Mutating an antibody Fv against an archaeal DUF424 protein

The target is a DUF424 domain-containing protein from Archaea: MITMKVTNINGEILLAAADSELVGREFRSGRLHINVKPEFYGEMKVSDETFLSTMNICTIANLVGRHVIDLAIKANFIDPENVINIGDVPHAQMARMPE

The starting Fv, numbered sequentially along each chain: VH: EVQLQESGTELVKPGASVKISCKASGYSVFSHATHWVKQRPEQGLEWIGYIYPSVDLLKYNEKFKVKATLTADQSSSTAYMQLNSLTSEDSAVYFCKRPFDRAHSRDYWGQGTTLTVSS VL: DIELTQSPSSLSASLGGKVTITCKASQDIGNFVGWYQHKPGKGPRLLIHYNQGLLPGIPSRFRGSGSGRDYSFSISNLEGGDIATYYCLQTFDGETFGGGTKLEIK

Modelled complex:
Amino acid sequence: MITMKVTNINGEILLAAADSELVGREFRSGRLHINVKPEFYGEMKVSDETFLSTMNICTIANLVGRHVIDLAIKANFIDPENVINIGDVPHAQMARMPE
Amino acid sequence: EVQLQESGTELVKPGASVKISCKASGYSVFSHATHWVKQRPEQGLEWIGYIYPSVDLLKYNEKFKVKATLTADQSSSTAYMQLNSLTSEDSAVYFCKRPFDRAHSRDYWGQGTTLTVSS
Amino acid sequence: DIELTQSPSSLSASLGGKVTITCKASQDIGNFVGWYQHKPGKGPRLLIHYNQGLLPGIPSRFRGSGSGRDYSFSISNLEGGDIATYYCLQTFDGETFGGGTKLEIK
Repeated sequence: MITMKVTNINGEILLAAADSELVGREFRSGRLHINVKPEFYGEMKVSDETFLSTMNICTIANLVGRHVIDLAIKANFIDPENVINIGDVPHAQMARMPE
Repeated sequence: EVQLQESGTELVKPGASVKISCKASGYSVFSHATHWVKQRPEQGLEWIGYIYPSVDLLKYNEKFKVKATLTADQSSSTAYMQLNSLTSEDSAVYFCKRPFDRAHSRDYWGQGTTLTVSS
Repeated sequence: DIELTQSPSSLSASLGGKVTITCKASQDIGNFVGWYQHKPGKGPRLLIHYNQGLLPGIPSRFRGSGSGRDYSFSISNLEGGDIATYYCLQTFDGETFGGGTKLEIK
């Protein structure tokens, strides 16, 4: 299951998406830290399809978890080199720049 | 230069099957979802379904689950829609499309395939 | 399956005027609505994505608005080239086209 929230700020479409089982949890590894807050990642549970469709329209994405990251890599939204692991939890961000 | 090139006009008899093609140029058909849309003058536009090969997703409009079968071939970069047990209700223009994506700031449509089912 | 009820089914308006088309979804679709222009003999043309995002080259007299289940599309300063059938499209879960609105300009 994927939990996500879409926020529109001045024409920027931010997608925050996480593997649903991670929401509400906090992870640390050395200096790295992530708090998977429900107020940021939302409460709406969506299919893989809806997540991928949203990745197509967003300008900024913040992704947490193996499932969402693997989907994003397979669909070529995220370069594997840009994934940061906080322990066993992968995290990545994506931003689109207009040309 | 992204383009979608569909197969040409088809004239077929009731009860037959037809396979409509949609060749993707400028990208691999496996890397994006390909959607199919039926157009009839009095019925407007109807969404049939999509196939997204690289992530193994396939979805049909419930109305078309039995009528249509969507496939794709990576080596030719071509999506296909097979329509079975044709009737006059299947006479229509059929479009393939690639949905909007922010990287290109547009969607892409094939030119349409006119299917005529007559006895 | 998500249903879209588009209203009205047809419109007649004057050059330079304004029209509004509505589209109501059977559930919240989170602004995942697009608006298409379709002219005979041509493929559908996407005007607006994600409720309010004008595609490049689409003039600002085309406008989308709304939220939740209720969405509107308007065309101001109508020109003869605006004669077409217009469709809303939901893209939240699968796709669904509205029934269409035929626009005539007298």

All structures and effects on binding described here come from computational prediction, not laboratory measurement.

Q: True or false: a variant with VH L57F and VL Y50S binds about as well as the starting design, our first incumbent?

A: False; it is predicted to bind far worse. VH Phe57 keeps leucine's contacts with target Asp48 and Glu49 and adds Leu52 and Leu71. VL Tyr50, however, lies against target Ile13 and Ile57, while serine only grazes Ile57. Uncovering that hydrophobic patch may be the cost, though either mutation could contribute.

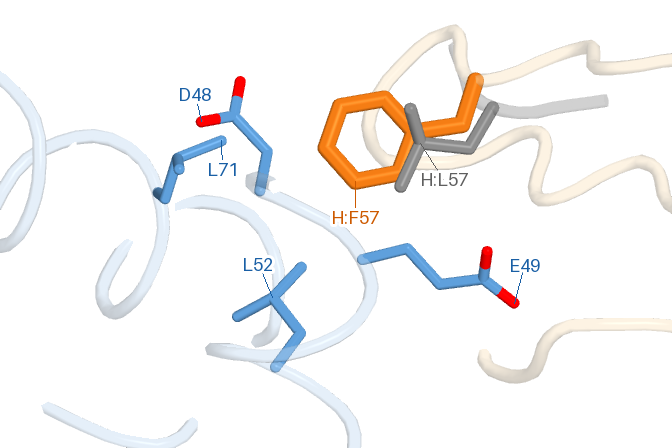
VH L57F beside target Asp48, Glu49, Leu52 and Leu71, with the old side chain gray, the new one orange and target residues blue. Only one of the repeated predictions is pictured each time, with dashes for its possible hydrogen bonds; the discussion ignores those that don't recur across predictions.

Q: Would VH S54G and R102Y hurt binding?

A: No, the prediction shows no real effect, so the incumbent stays. VH Tyr102 retains arginine's packing and its backbone hydrogen bond to target Asn56, but loses the bond to target Ile57's backbone. VH position 54 skims target Lys74 either way. Elsewhere, VH Asp56 gains a salt bridge to that lysine, perhaps compensating.

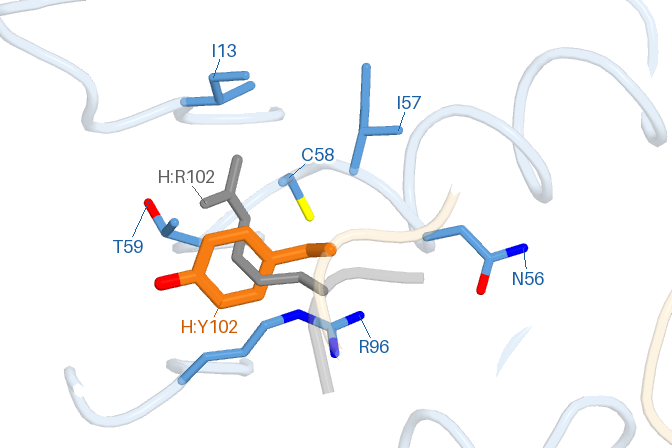
VH R102Y with target Asn56, Ile57, Thr59 and Arg96.

Q: Would a variant with VH Y52S and L57F be preferred over the incumbent?

A: No, the incumbent is predicted to bind far better. Its VH Tyr52 rests on target Leu52, and its VH Leu57 on target Asp48 and Glu49. The variant cannot be placed reliably, so its contacts are unknown, but serine may be too small to replace the ring.

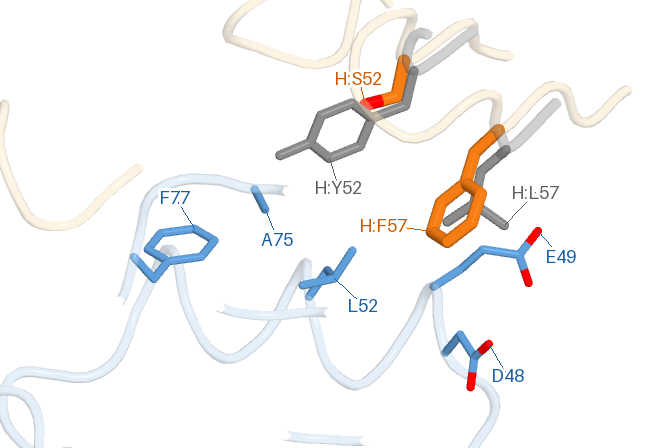
VH Y52S and L57F near target Asp48, Glu49 and Leu52.

Q: Which way does affinity move with VL F92W and G94R?

A: Predicted affinity stays put, as does the incumbent. VL Trp92 keeps phenylalanine's contacts with target Met44 and Thr50 and also reaches Met4 and Val46, with no evident net benefit. VL Arg94 preserves glycine's hydrogen bond to target Glu49, which uses the binder's backbone.

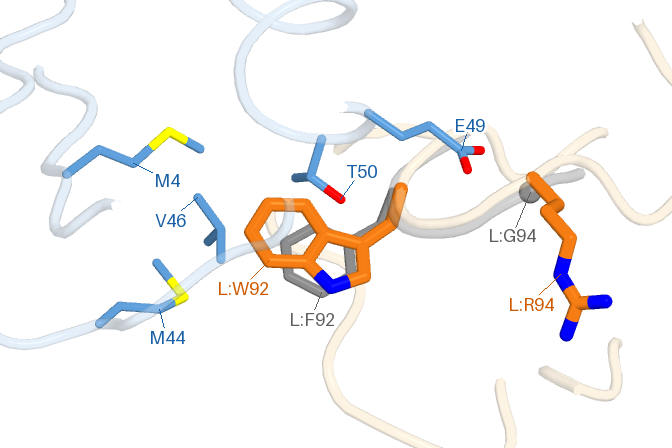
VL F92W and G94R with target Met4, Met44, Val46, Glu49 and Thr50.

Q: Assume VH A103Y and VL F92Q are introduced. Is binding predicted to drop?

A: No, it is predicted to stay level, and neither is kept. VH Tyr103 leans on target Arg96, which alanine hardly reaches. VL Gln92 still touches target Met44 and adds hydrogen bonds to the backbone of Lys45 and Ser47. Losses elsewhere, including VL Tyr50's contact with target Ile57, may cancel these gains.

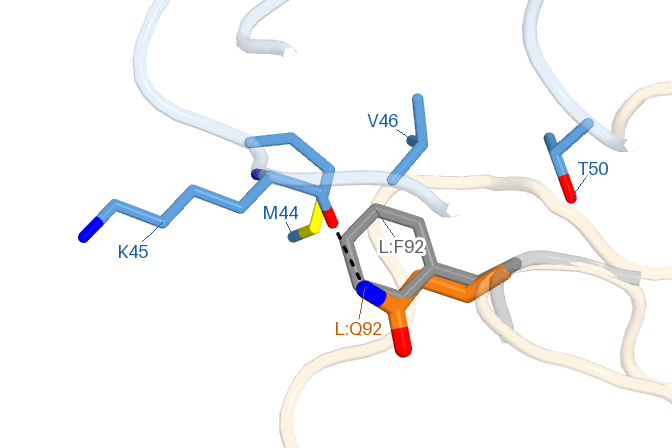
VL F92Q near target Met44, Lys45 and Thr50, with the old binder laid onto the new pose.

Q: May I ask whether VH L57D and VL Y50R loosen the binder's hold?

A: Yes, the predicted hold is greatly reduced, and no trustworthy pose emerges. In the incumbent's arrangement, the aspartate would face acidic target Asp48 and Glu49, while the arginine would bring charge to target Ile13 and Ile57. Both are plausible mismatches.

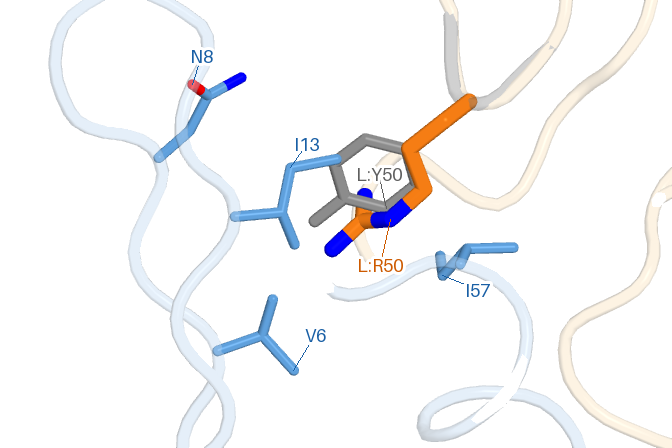
VL Y50R near target Ile13 and Ile57, with the variant laid onto the earlier design's pose.

Q: True or false: a variant with VH S31F and P99D binds about as well as the incumbent?

A: False; it is predicted to bind better and becomes the incumbent. Neither old residue has a steady target contact. Now VH Phe31 lies against target Asn76, and VH Asp99 hydrogen-bonds to target Asn56, whose amide suits a carboxylate. VH Ser54 also gains a bond to target Lys74's backbone. The additions seem to outweigh some losses nearby, though this step cannot divide the credit.

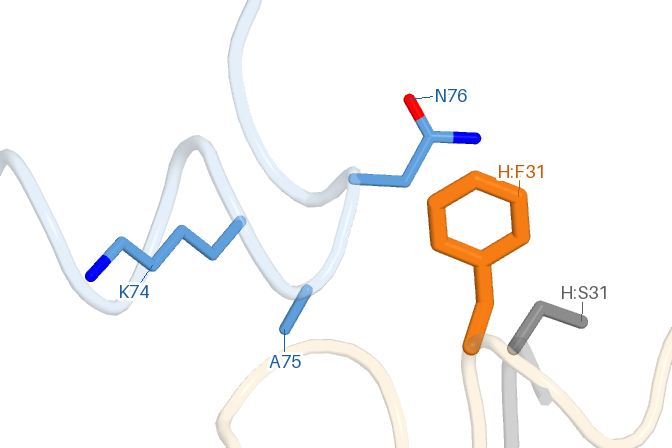
VH S31F beside target Lys74, Ala75 and Asn76.

Q: Would VH L57T and R102H hurt binding?

A: Yes, they are predicted to hurt badly, leaving no dependable pose. In the incumbent, VH Arg102 sits against target Ile57 and Arg96, while VH Leu57 only brushes target Asp48, Glu49 and Leu52. Position 102 has already tolerated tyrosine, which casts suspicion on L57T, but such light contacts do not explain so large a drop.

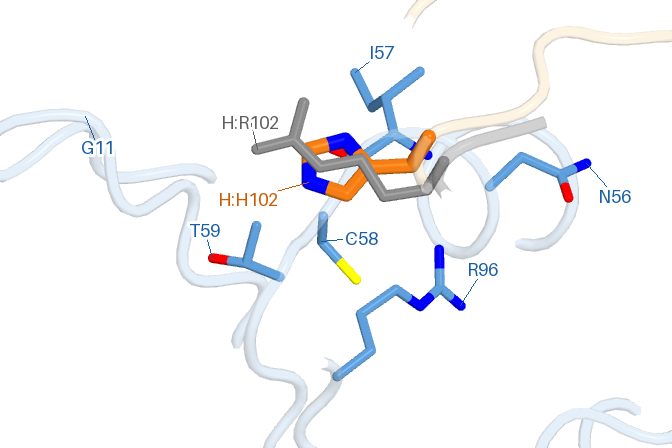
VH R102H with target Asn56, Ile57 and Arg96.

Q: Would a variant with VH R102T and VL F92Y be preferred?

A: No; neither design is predicted to bind better, so the incumbent stays. VH Thr102 gives up target Arg96, but keeps Ile57 and bonds to Asn56's backbone. VL Tyr92 adds a hydrogen bond to target Lys45's backbone. Elsewhere, one salt bridge replaces another, in what looks like an even trade.

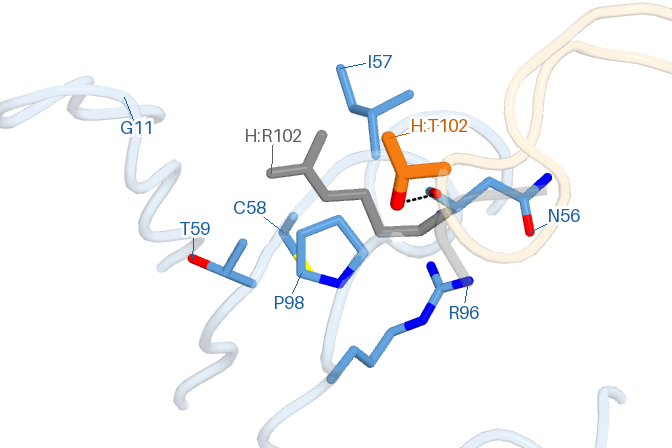
VH R102T with target Asn56, Ile57 and Arg96.

Q: Which way does affinity move with VH Y52I and D99G?

A: Sharply downward, in the prediction. The mutations remove the ring that covers target Leu52 and Ala75 and the carboxylate that bonds to target Asn56. Either loss could matter, and the variant's pose is too uncertain to inspect.

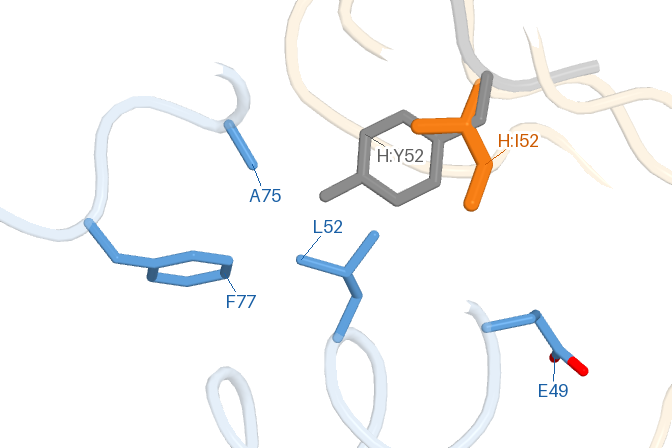
VH Y52I near target Leu52, Ala75 and Phe77.

Q: Suppose VH F100Y and D101T go in. Is binding predicted to drop?

A: No, it is predicted to rise, and both join the incumbent. VH Tyr100 stays on target Ile57 but gives up phenylalanine's contact with Asn56. VH Thr101 now nestles against that asparagine, whereas the aspartate has no steady partner. A small neutral residue may fit better here, though neither mutation is tested alone.

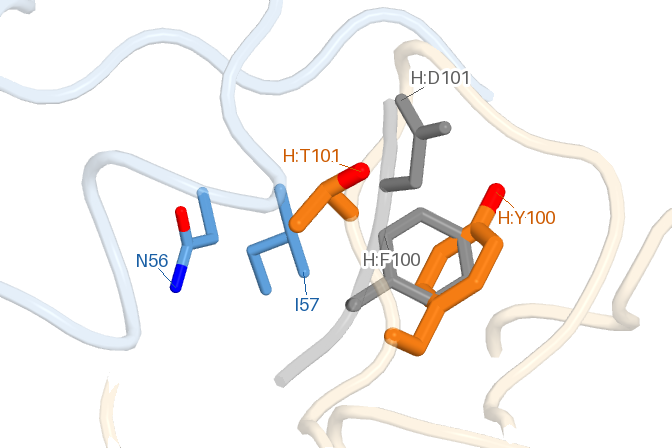
VH F100Y and D101T beside target Asn56 and Ile57.

Q: Do VH T101D and VL F92L reduce how well the binder holds on?

A: Yes, the computed hold weakens. Yet VH Asp101 keeps the contact with target Asn56 and adds a salt bridge to Arg96, while VL Leu92 retains its backbone bond to target Thr50. The contacts do not explain the decline, and a new salt bridge is evidently no guarantee of improvement.

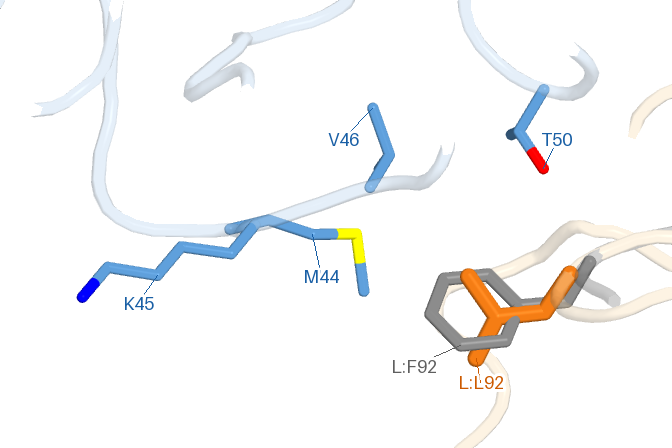
VL F92L near target Met44, Lys45, Val46 and Thr50.

Q: True or false: a variant with VL Q52S and G53I binds about as well as the incumbent?

A: True, the two are predicted to be about equal, and the incumbent stays. VL position 52 has no lasting target contact either way. VL Ile53, unlike glycine, reaches target Asn8 and Ile13, apparently to little effect.

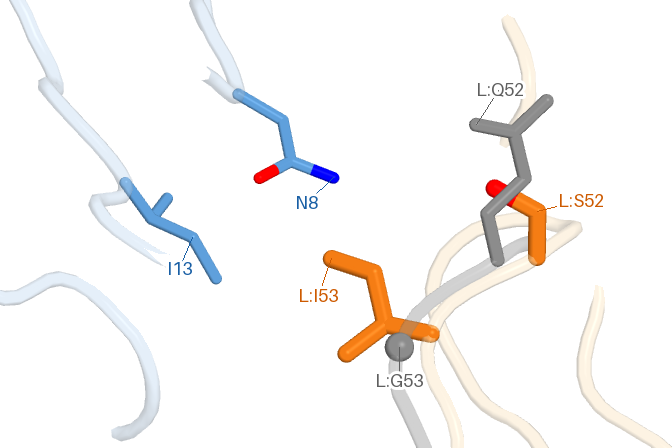
VL Q52S and G53I with target Asn8 and Ile13.

Q: Would VH A103R and VL L55V hurt binding?

A: Yes, they are expected to hurt. VH position 103 only grazes target Glu99 before and after, and VL position 55 has no steady target contact in either design. The contacts leave this result unexplained.

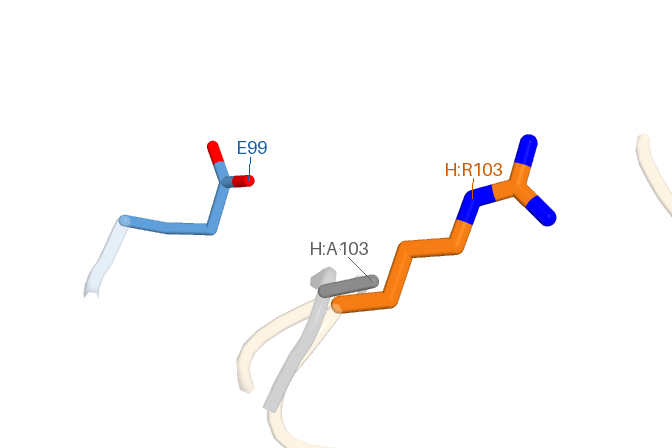
VH A103R near target Glu99.

Q: Would a variant with VL T91D and F92L be preferred?

A: No, the incumbent is predicted to bind better. The contacts hardly change: VL position 91 still skims target Thr50, and VL position 92 still bonds to it through the backbone. F92L has now appeared in two losing steps, so leucine may fit poorly, although the new charge could also be responsible.

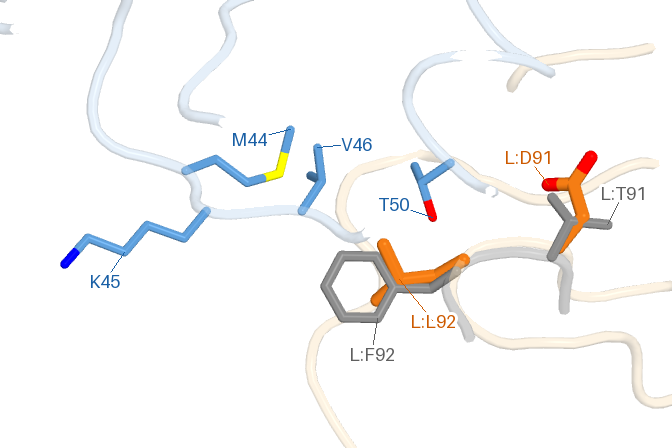
VL T91D and F92L with target Met44, Lys45, Val46 and Thr50.

Q: Which way does affinity move with VH H32Y and A103R?

A: Downward, as modelled. VH Tyr32 just reaches target Asn56, where histidine makes no steady contact. VH Arg103 sits close to target Arg96, suggesting repulsion between positive charges. The earlier A103R variant also loses without showing that pairing, so repulsion is at most part of the story.

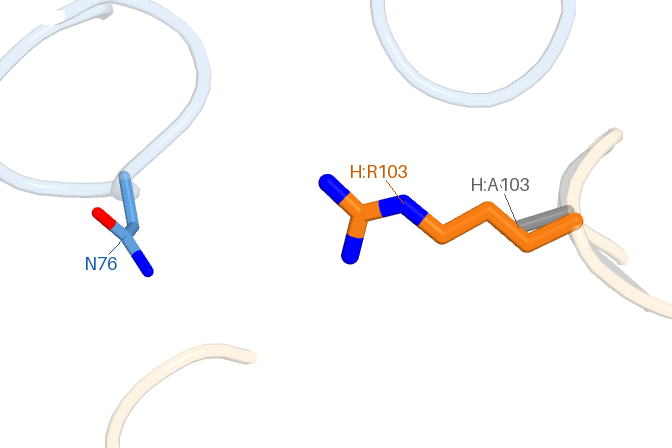
VH A103R with target Asn76.

The best design carries VH S31F, P99D, F100Y and D101T, and is predicted to bind far better than the start, with a confidently modelled interface.

Its sequence: VH: EVQLQESGTELVKPGASVKISCKASGYSVFFHATHWVKQRPEQGLEWIGYIYPSVDLLKYNEKFKVKATLTADQSSSTAYMQLNSLTSEDSAVYFCKRDYTRAHSRDYWGQGTTLTVSS VL: DIELTQSPSSLSASLGGKVTITCKASQDIGNFVGWYQHKPGKGPRLLIHYNQGLLPGIPSRFRGSGSGRDYSFSISNLEGGDIATYYCLQTFDGETFGGGTKLEIK

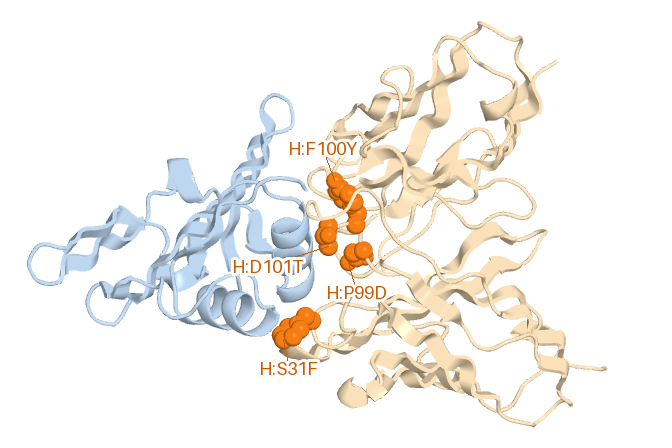
The final complex, with the target pale blue, the binder pale orange and the side chains that differ from the start as orange spheres.

For this target, the predictions favor aromatic cover over hydrophobic patches, bordered by hydrogen bonds. Target Asn56 and Ile57 anchor CDR-H3: VH Tyr100 and VL Tyr50 lie on the isoleucine, small VH Thr101 meets the asparagine, and VH Arg102 bonds to the backbone of both. VH Asp99 belongs to the favored set, although its bond to target Asn56 is not evident in the final model. The patch from target Leu52 to Ala75 and Asn76 suits rings at VH 31 and 52 and a compact hydrophobe at VH 55. Target Glu49 takes polar partners in VH Tyr50 and Lys59, while VL Phe32 covers target Met4, Met44 and Thr50.

In the pairs tried, the predictions tolerate tyrosine or threonine at VH 102, and tryptophan, glutamine or tyrosine at VL 92, perhaps because backbone bonds survive these swaps. They disfavor variants that replace VH Tyr52, VH Leu57 or VL Tyr50, or that introduce leucine at VL 92 or arginine at VH 103. Every step pairs two mutations, so these cautions rest on recurring patterns rather than isolated effects.